The target is a bacterial MIP18 family-like domain-containing protein.

Target sequence: MSSGMPLPVQRKIDSVLQRVKEPETLRSIGELNLVRRVRYSESEKRLIVFMDIADPRSTCMVCSIVNEHLGSSIRRELQREMEREFPGFSVEISG

Starting minibinder sequence: PSASEKRALRRDKKIRKNMKKVLKEVKKEVKKEGDKKNEKILTEILEIVENSPSFKEMMKKYKKAELKLPKKIQKKMRKKMKKYLKKLDNN

Computed backbone of the complex, before any changes:
């Protein structure tokens, strides 16, 4: 996680990362290290989440389409949960 | 189970359902062409999608089985799956 962030904010972010599950394993995106970094600005009311979703892509053509769909679903859920925890913040999911 | 876990399970179920639709459609086309070898492979893949106890196990087995099909059939399956999953994303 980003250093210099107040502990209460860090705890909110960590709780979101524990709640959002990766659908293949049902483990949290926090446990799976799918988030590389979070940038937080109270003054700007802005949150940026930098994703680190490995692209392991094999030769399996349908698997690729399923993985793209799952990645999009994870990003949408993460955005909703962050917006819920930080009302009025601009939330961006990059990656 | 958390709300997030419930959403993940519904998502997995819908993906399996659409994979099954794609496989049935392609198997029907292959059967019409008299291609018994690929019809058998598609039947095996259907059993994997229908019977695997978890989504993770299903995808692991599916990946290995898809490689047995000619690339032309794999591309057809990908195109169909992309269309079905786009419909899910639009709702």
């Amino acid at each position: 996680m980003s250093s210099g962030m107040p502990l209460p904010v860090q705890r909110k972010i960590d709780s979101v990362l524990q709640r959002v599950k990766e659908p293949e394993t049902l483990r949290s995106i926090g446990e799976l290290n799918l988030v590389r970094r979070v940038r937080y600005s109270e003054s700007e009311k802005r949150l940026i989440v930098f994703m680190d979703i490995a692209d392991p892509r094999s030769t399996c053509m349908v698997c690729s389409i399923v993985n793209e769909h799952l990645g999009s679903s994870i990003r949408r859920e993460l955005q909703r949960e962050m917006e819920r925890e930080f009302p009025g913040f601009s939330v961006e999911i990059s990656g | 189970p958390s709300a997030s876990e419930k959403r993940a399970l519904r998502r997995d179920k819908k993906i399996r359902k659409n994979m099954k639709k794609v496989l049935k459609e392609v198997k029907k086309e292959v059967k019409k062409e008299g291609d018994k070898k690929n019809e058998k492979i598609l039947t095996e893949i259907l059993e994997i999608v229908e019977n695997s106890p978890s989504f993770k196990e299903m995808m692991k087995k599916y990946k290995k089985a898809e490689l047995k099909l000619p690339k032309k059939i794999q591309k057809k399956m990908r195109k169909k799956m992309k269309k079905y999953l786009k419909k899910l994303d639009n709702n």

However plausible they seem, all structures and binding effects here are predicted, not measured.

## Candidate 1

What does R78E do to the starting design, our first template, whose Arg78 in helix 4 lies against target Met61 and Ile65?

The ranking is essentially unchanged, and the template stays. Glu78 touches the same residues, suggesting that this contact depends little on charge.

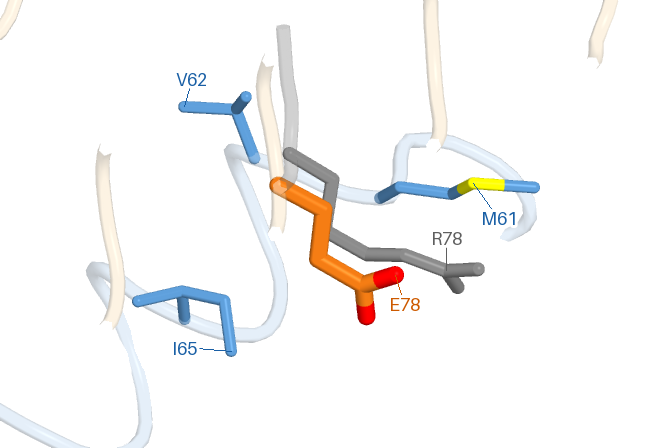
R78E, with the old side chain gray, the new one orange, and target Met61, Val62 and Ile65 blue. The close-ups each come from a single predicted structure, whose polar contacts are dashed; the discussion ignores those that don't recur across predictions.

## Candidate 2

Binder Ala8, in helix 1, rests on target Pro23. How does A8L fare?

It ranks worse and is dropped. The binder cannot be placed reliably on the target, perhaps because leucine needs more room than alanine's methyl group.

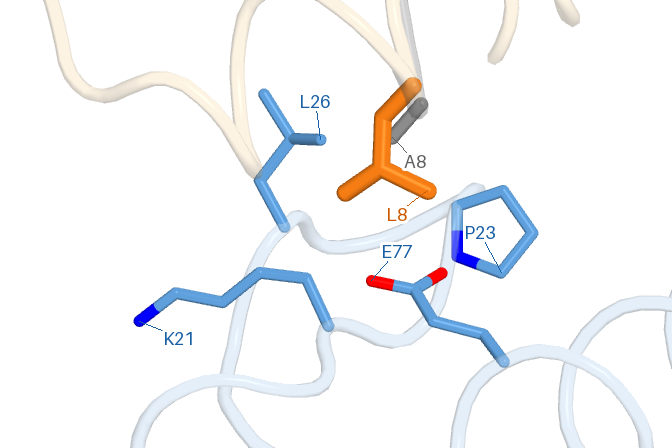
A8L beside target Lys21, Pro23 and Leu26.

## Candidate 3

Binder Met59, in helix 3, touches target Cys63 and Val66, while binder Arg78 meets target Met61 and Ile65. What follows from M59L+R78F?

This is a poorer predicted binder, so the template stands. No dependable binding arrangement emerges. Branched or aromatic groups may fit less easily than the flexible originals, but neither replacement can be blamed alone.

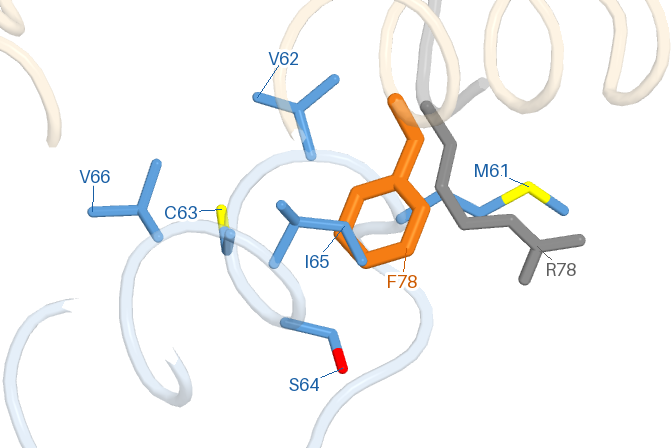
R78F laid onto the template's pose, near target Met61 and Ile65.

## Candidate 4

What happens with L67R, where the binder's helix 3 leucine contacts target Thr59?

The candidate ranks about level and is not adopted. Arg67 only grazes Thr59, so close packing here probably contributes little.

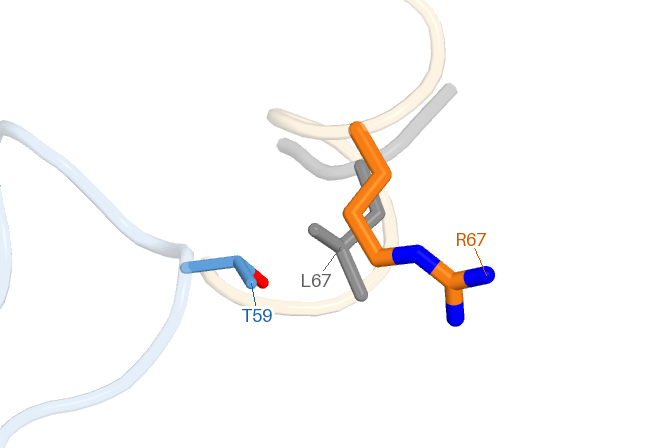
L67R next to target Thr59.

## Candidate 5

In binder helix 1, Arg7 forms a salt bridge with target Glu77, and Asp12 leans on target Pro23. How does R7A+D12F compare?

It is a better predicted binder and becomes the template. Both new side chains merely brush those partners. However, binder Ala8 now touches target Lys21, binder Arg11 hydrogen-bonds to that lysine's backbone, and binder Phe55 reaches target Val66. The pair may help by letting neighbors settle differently.

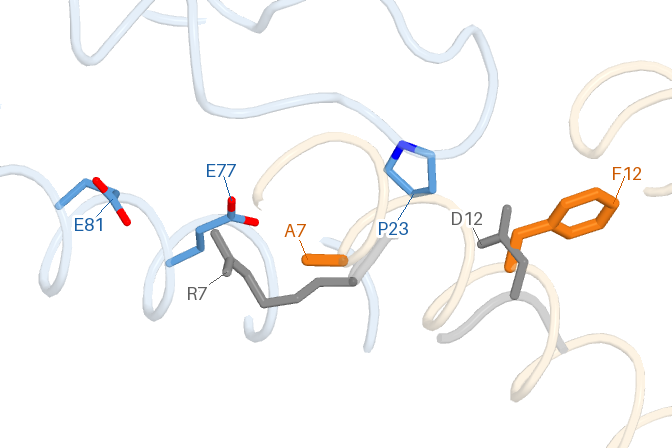
R7A+D12F with target Pro23, Glu77 and Glu81.

## Candidate 6

Binder Glu66, in helix 3, touches target Cys60 and Met61 and hydrogen-bonds to the backbone of Met61 and Val62. What does E66M do?

The result ranks worse, so glutamate stays. Met66 lies against target Cys60 and Val62 without those hydrogen bonds, and nearby packing shifts. Glutamate probably caps the exposed backbone NH groups where a target helix begins, a job methionine does poorly.

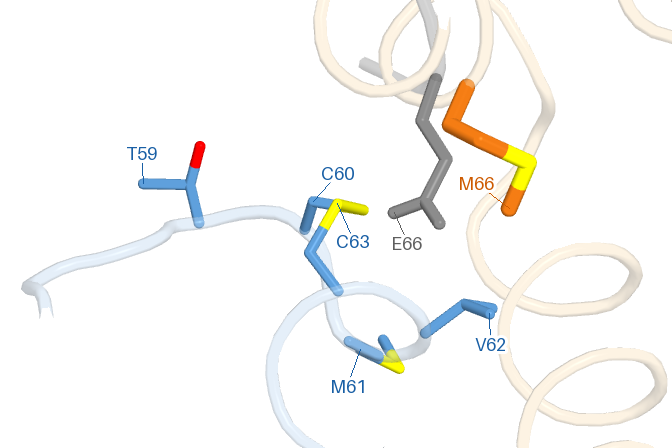
E66M among target Cys60, Met61 and Val62.

## Candidate 7

Binder Leu9, in helix 1, contacts target Leu26, and binder Tyr62, in helix 3, covers target Cys60, Val62 and Cys63. Where does L9W+Y62W rank?

It ranks worse than the template and is set aside. Trp9 still reaches Leu26, but Trp62 keeps only Val62, and binder Arg11 loses its hydrogen bond and salt bridge. The added bulk may disturb the fit.

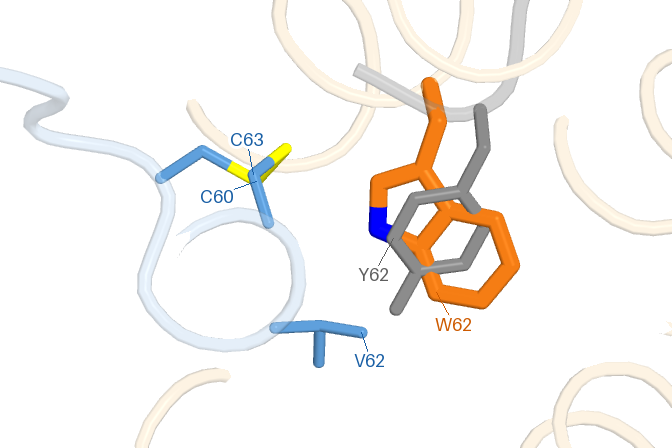
Y62W facing target Cys60, Val62 and Cys63.

## Candidate 8

Along binder helix 4, Arg78 and Lys82 both touch target Ile65, with Arg78 also on target Met61. What comes of R78L+K82F?

A far poorer predicted binder results and is discarded. Its placement is uncertain. This patch may prefer flexible chains whose charged tips can face water.

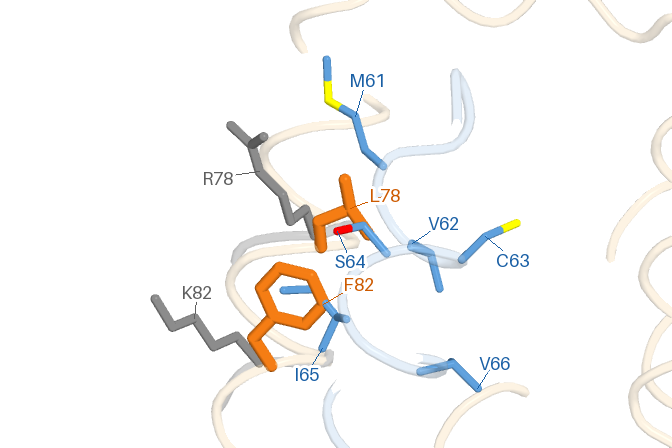
R78L+K82F overlaid on the template's pose, by target Met61 and Ile65.

## Candidate 9

Binder Phe55, in helix 3, contacts target Pro23, Glu24, Val66 and Leu70, while binder Tyr62 spans target Cys60, Val62 and Cys63. How does F55R+Y62L do?

It ranks far worse, leaving the template in place. No convincing complex is found, plausibly because two rings are removed from a largely nonpolar surface and a charge is added.

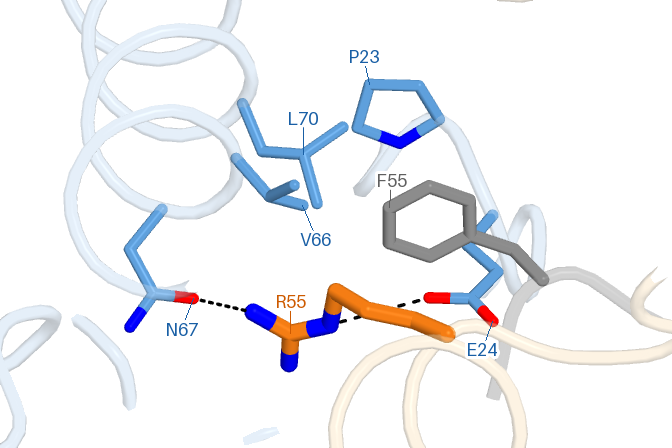
F55R amid target Pro23, Glu24, Val66 and Leu70.

## Candidate 10

Ser2, in the binder's opening loop, skims target Lys21. Binder Ser4, in helix 1, touches target Arg19 and hydrogen-bonds to target Glu77 and the Arg19 and Lys21 backbone. What about S2D+S4Y?

The pair gives a much poorer predicted binder and is not kept. Its position is unresolved. Tyrosine may be too large for serine's close approach, though Asp2 could also contribute.

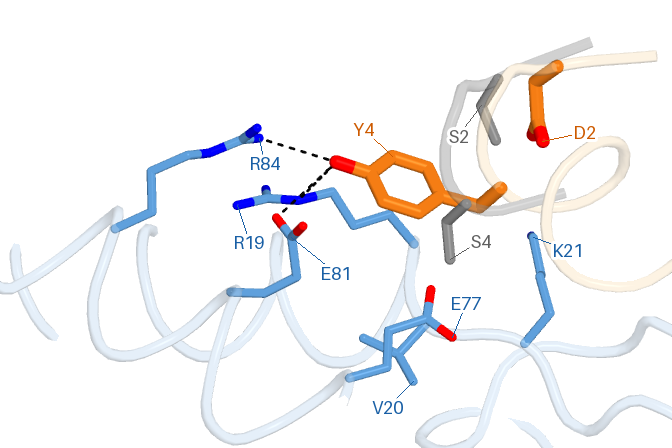
S2D+S4Y near target Arg19, Lys21 and Glu77.

## Candidate 11

What is the effect of L9P, at the binder leucine that meets target Leu26?

The ranking is far worse, and leucine remains. There is no trustworthy pose to inspect, but proline lacks a backbone NH and likely distorts helix 1.

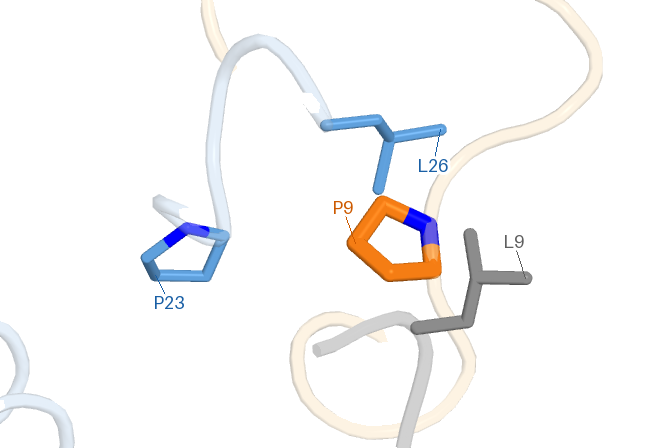
L9P alongside target Pro23 and Leu26.

## Candidate 12

Binder Leu9 touches target Leu26, while Asp89, in the binder's tail, hydrogen-bonds to target His69 and forms a salt bridge with target Arg76. How does L9D+D89P fare?

It is a poorer predicted binder, and the template holds. Neither new residue keeps a steady target contact, and binder Ala8 and Arg11 let go of target Lys21. Losses at either end could explain the decline.

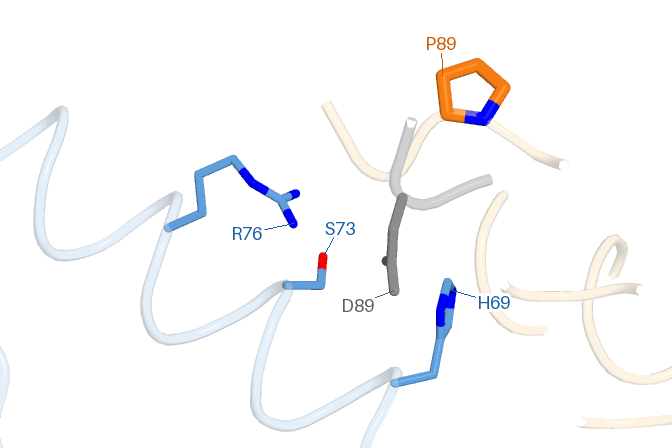
D89P with target His69, Ser73 and Arg76.

## Candidate 13

Binder Ala7 hardly reaches target Glu77, and binder Tyr62 sits on target Cys60, Val62 and Cys63. What does A7R+Y62F bring?

This candidate ranks worse and is dropped. With no reliable pose, contacts cannot tell us whether restoring arginine or removing tyrosine's hydroxyl is responsible.

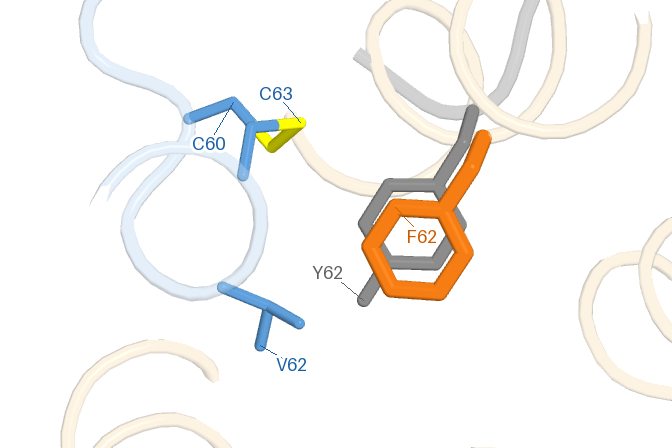
Y62F beside target Cys60, Val62 and Cys63.

## Candidate 14

Binder Gln74, in helix 4, rests against target Met61. How does Q74W compare?

It is a far poorer predicted binder, so glutamine stays. The complex is poorly defined, possibly because the rigid indole ring cannot fit beside Met61.

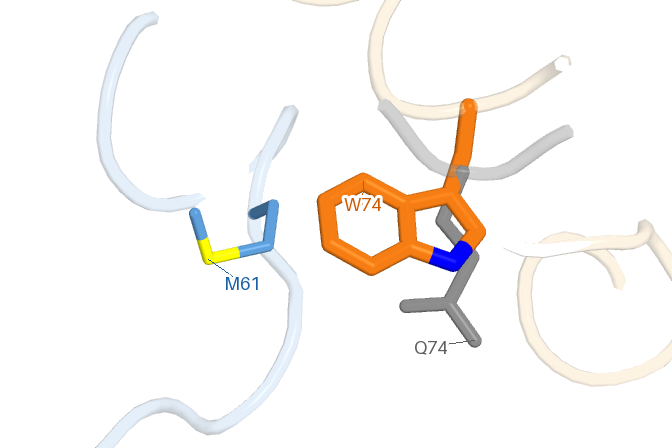
Q74W next to target Met61.

## Candidate 15

Binder Arg11, in helix 1, has a salt bridge to target Glu77 and a hydrogen bond to the target's Lys21 backbone. What happens with R11L?

It ranks far better and becomes the template. Leu11 nestles against target Pro23 and Leu70. Binder Ser4 and Met59 gain packing, while Ala8, Leu9 and Ile15 lose some. Covering this nonpolar patch seems worth more than arginine's polar bonds, which must compete with water.

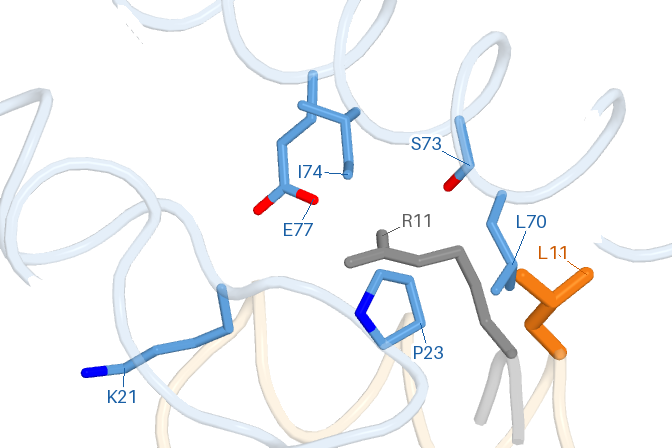
R11L among target Lys21, Pro23, Leu70 and Glu77.

## Candidate 16

Binder Phe12 now has no stable target contact, and binder Lys56, in helix 3, meets target Glu24 through packing and a hydrogen bond between backbones. Where does F12Q+K56A land?

It is a better predicted binder, and both replacements are kept. Gln12 hydrogen-bonds to the target's Pro23 backbone, and Ala56 retains only the packing on Glu24. Binder Leu9 regains target Leu26, though binder Ser4 loses some hydrogen bonding. Glutamine's new bond may help, but its share cannot be separated from alanine's.

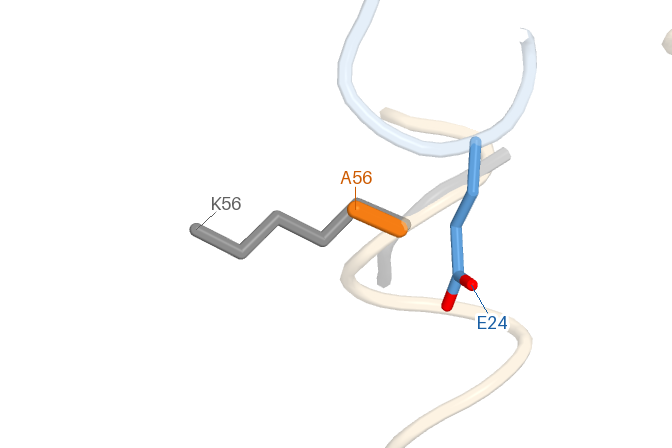
K56A beside target Glu24.

## What this target wants

The best design overall is candidate 16, which carries R7A+R11L+D12Q+K56A relative to the start and ranks far better than it.

Final sequence: PSASEKAALRLQKKIRKNMKKVLKEVKKEVKKEGDKKNEKILTEILEIVENSPSFAEMMKKYKKAELKLPKKIQKKMRKKMKKYLKKLDNN

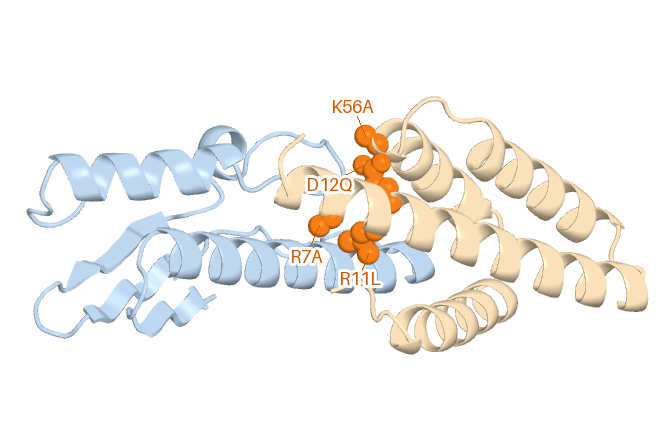
The whole final complex, with the target pale blue, the binder pale orange, and side chains that differ from the start as orange spheres.

In binder helix 1, the predictions most clearly favor nonpolar leucine at position 11, against target Pro23 and Leu70. They also favor small Ala8 and helix-compatible Leu9. Small Ser4 and Ala7, hydrogen-bonding Gln12 and, in helix 3, Ala56 are supported only by paired replacements.

In binder helix 3, they favor Glu66 bonding to the backbone of target Met61 and Val62. Paired replacements also suggest keeping aromatic Phe55 and Tyr62 and flexible Met59. Binder helix 4 covers target Met61 and Ile65 with flexible, polar-tipped Gln74, Arg78 and Lys82. Glutamate at binder position 78 or arginine at 67 makes little difference.

The predictions disfavor proline within helix 1, extra bulk at binder positions 8 and 74, loss of the Glu66 hydrogen bonds, and hydrophobic replacements at 78 and 82 together.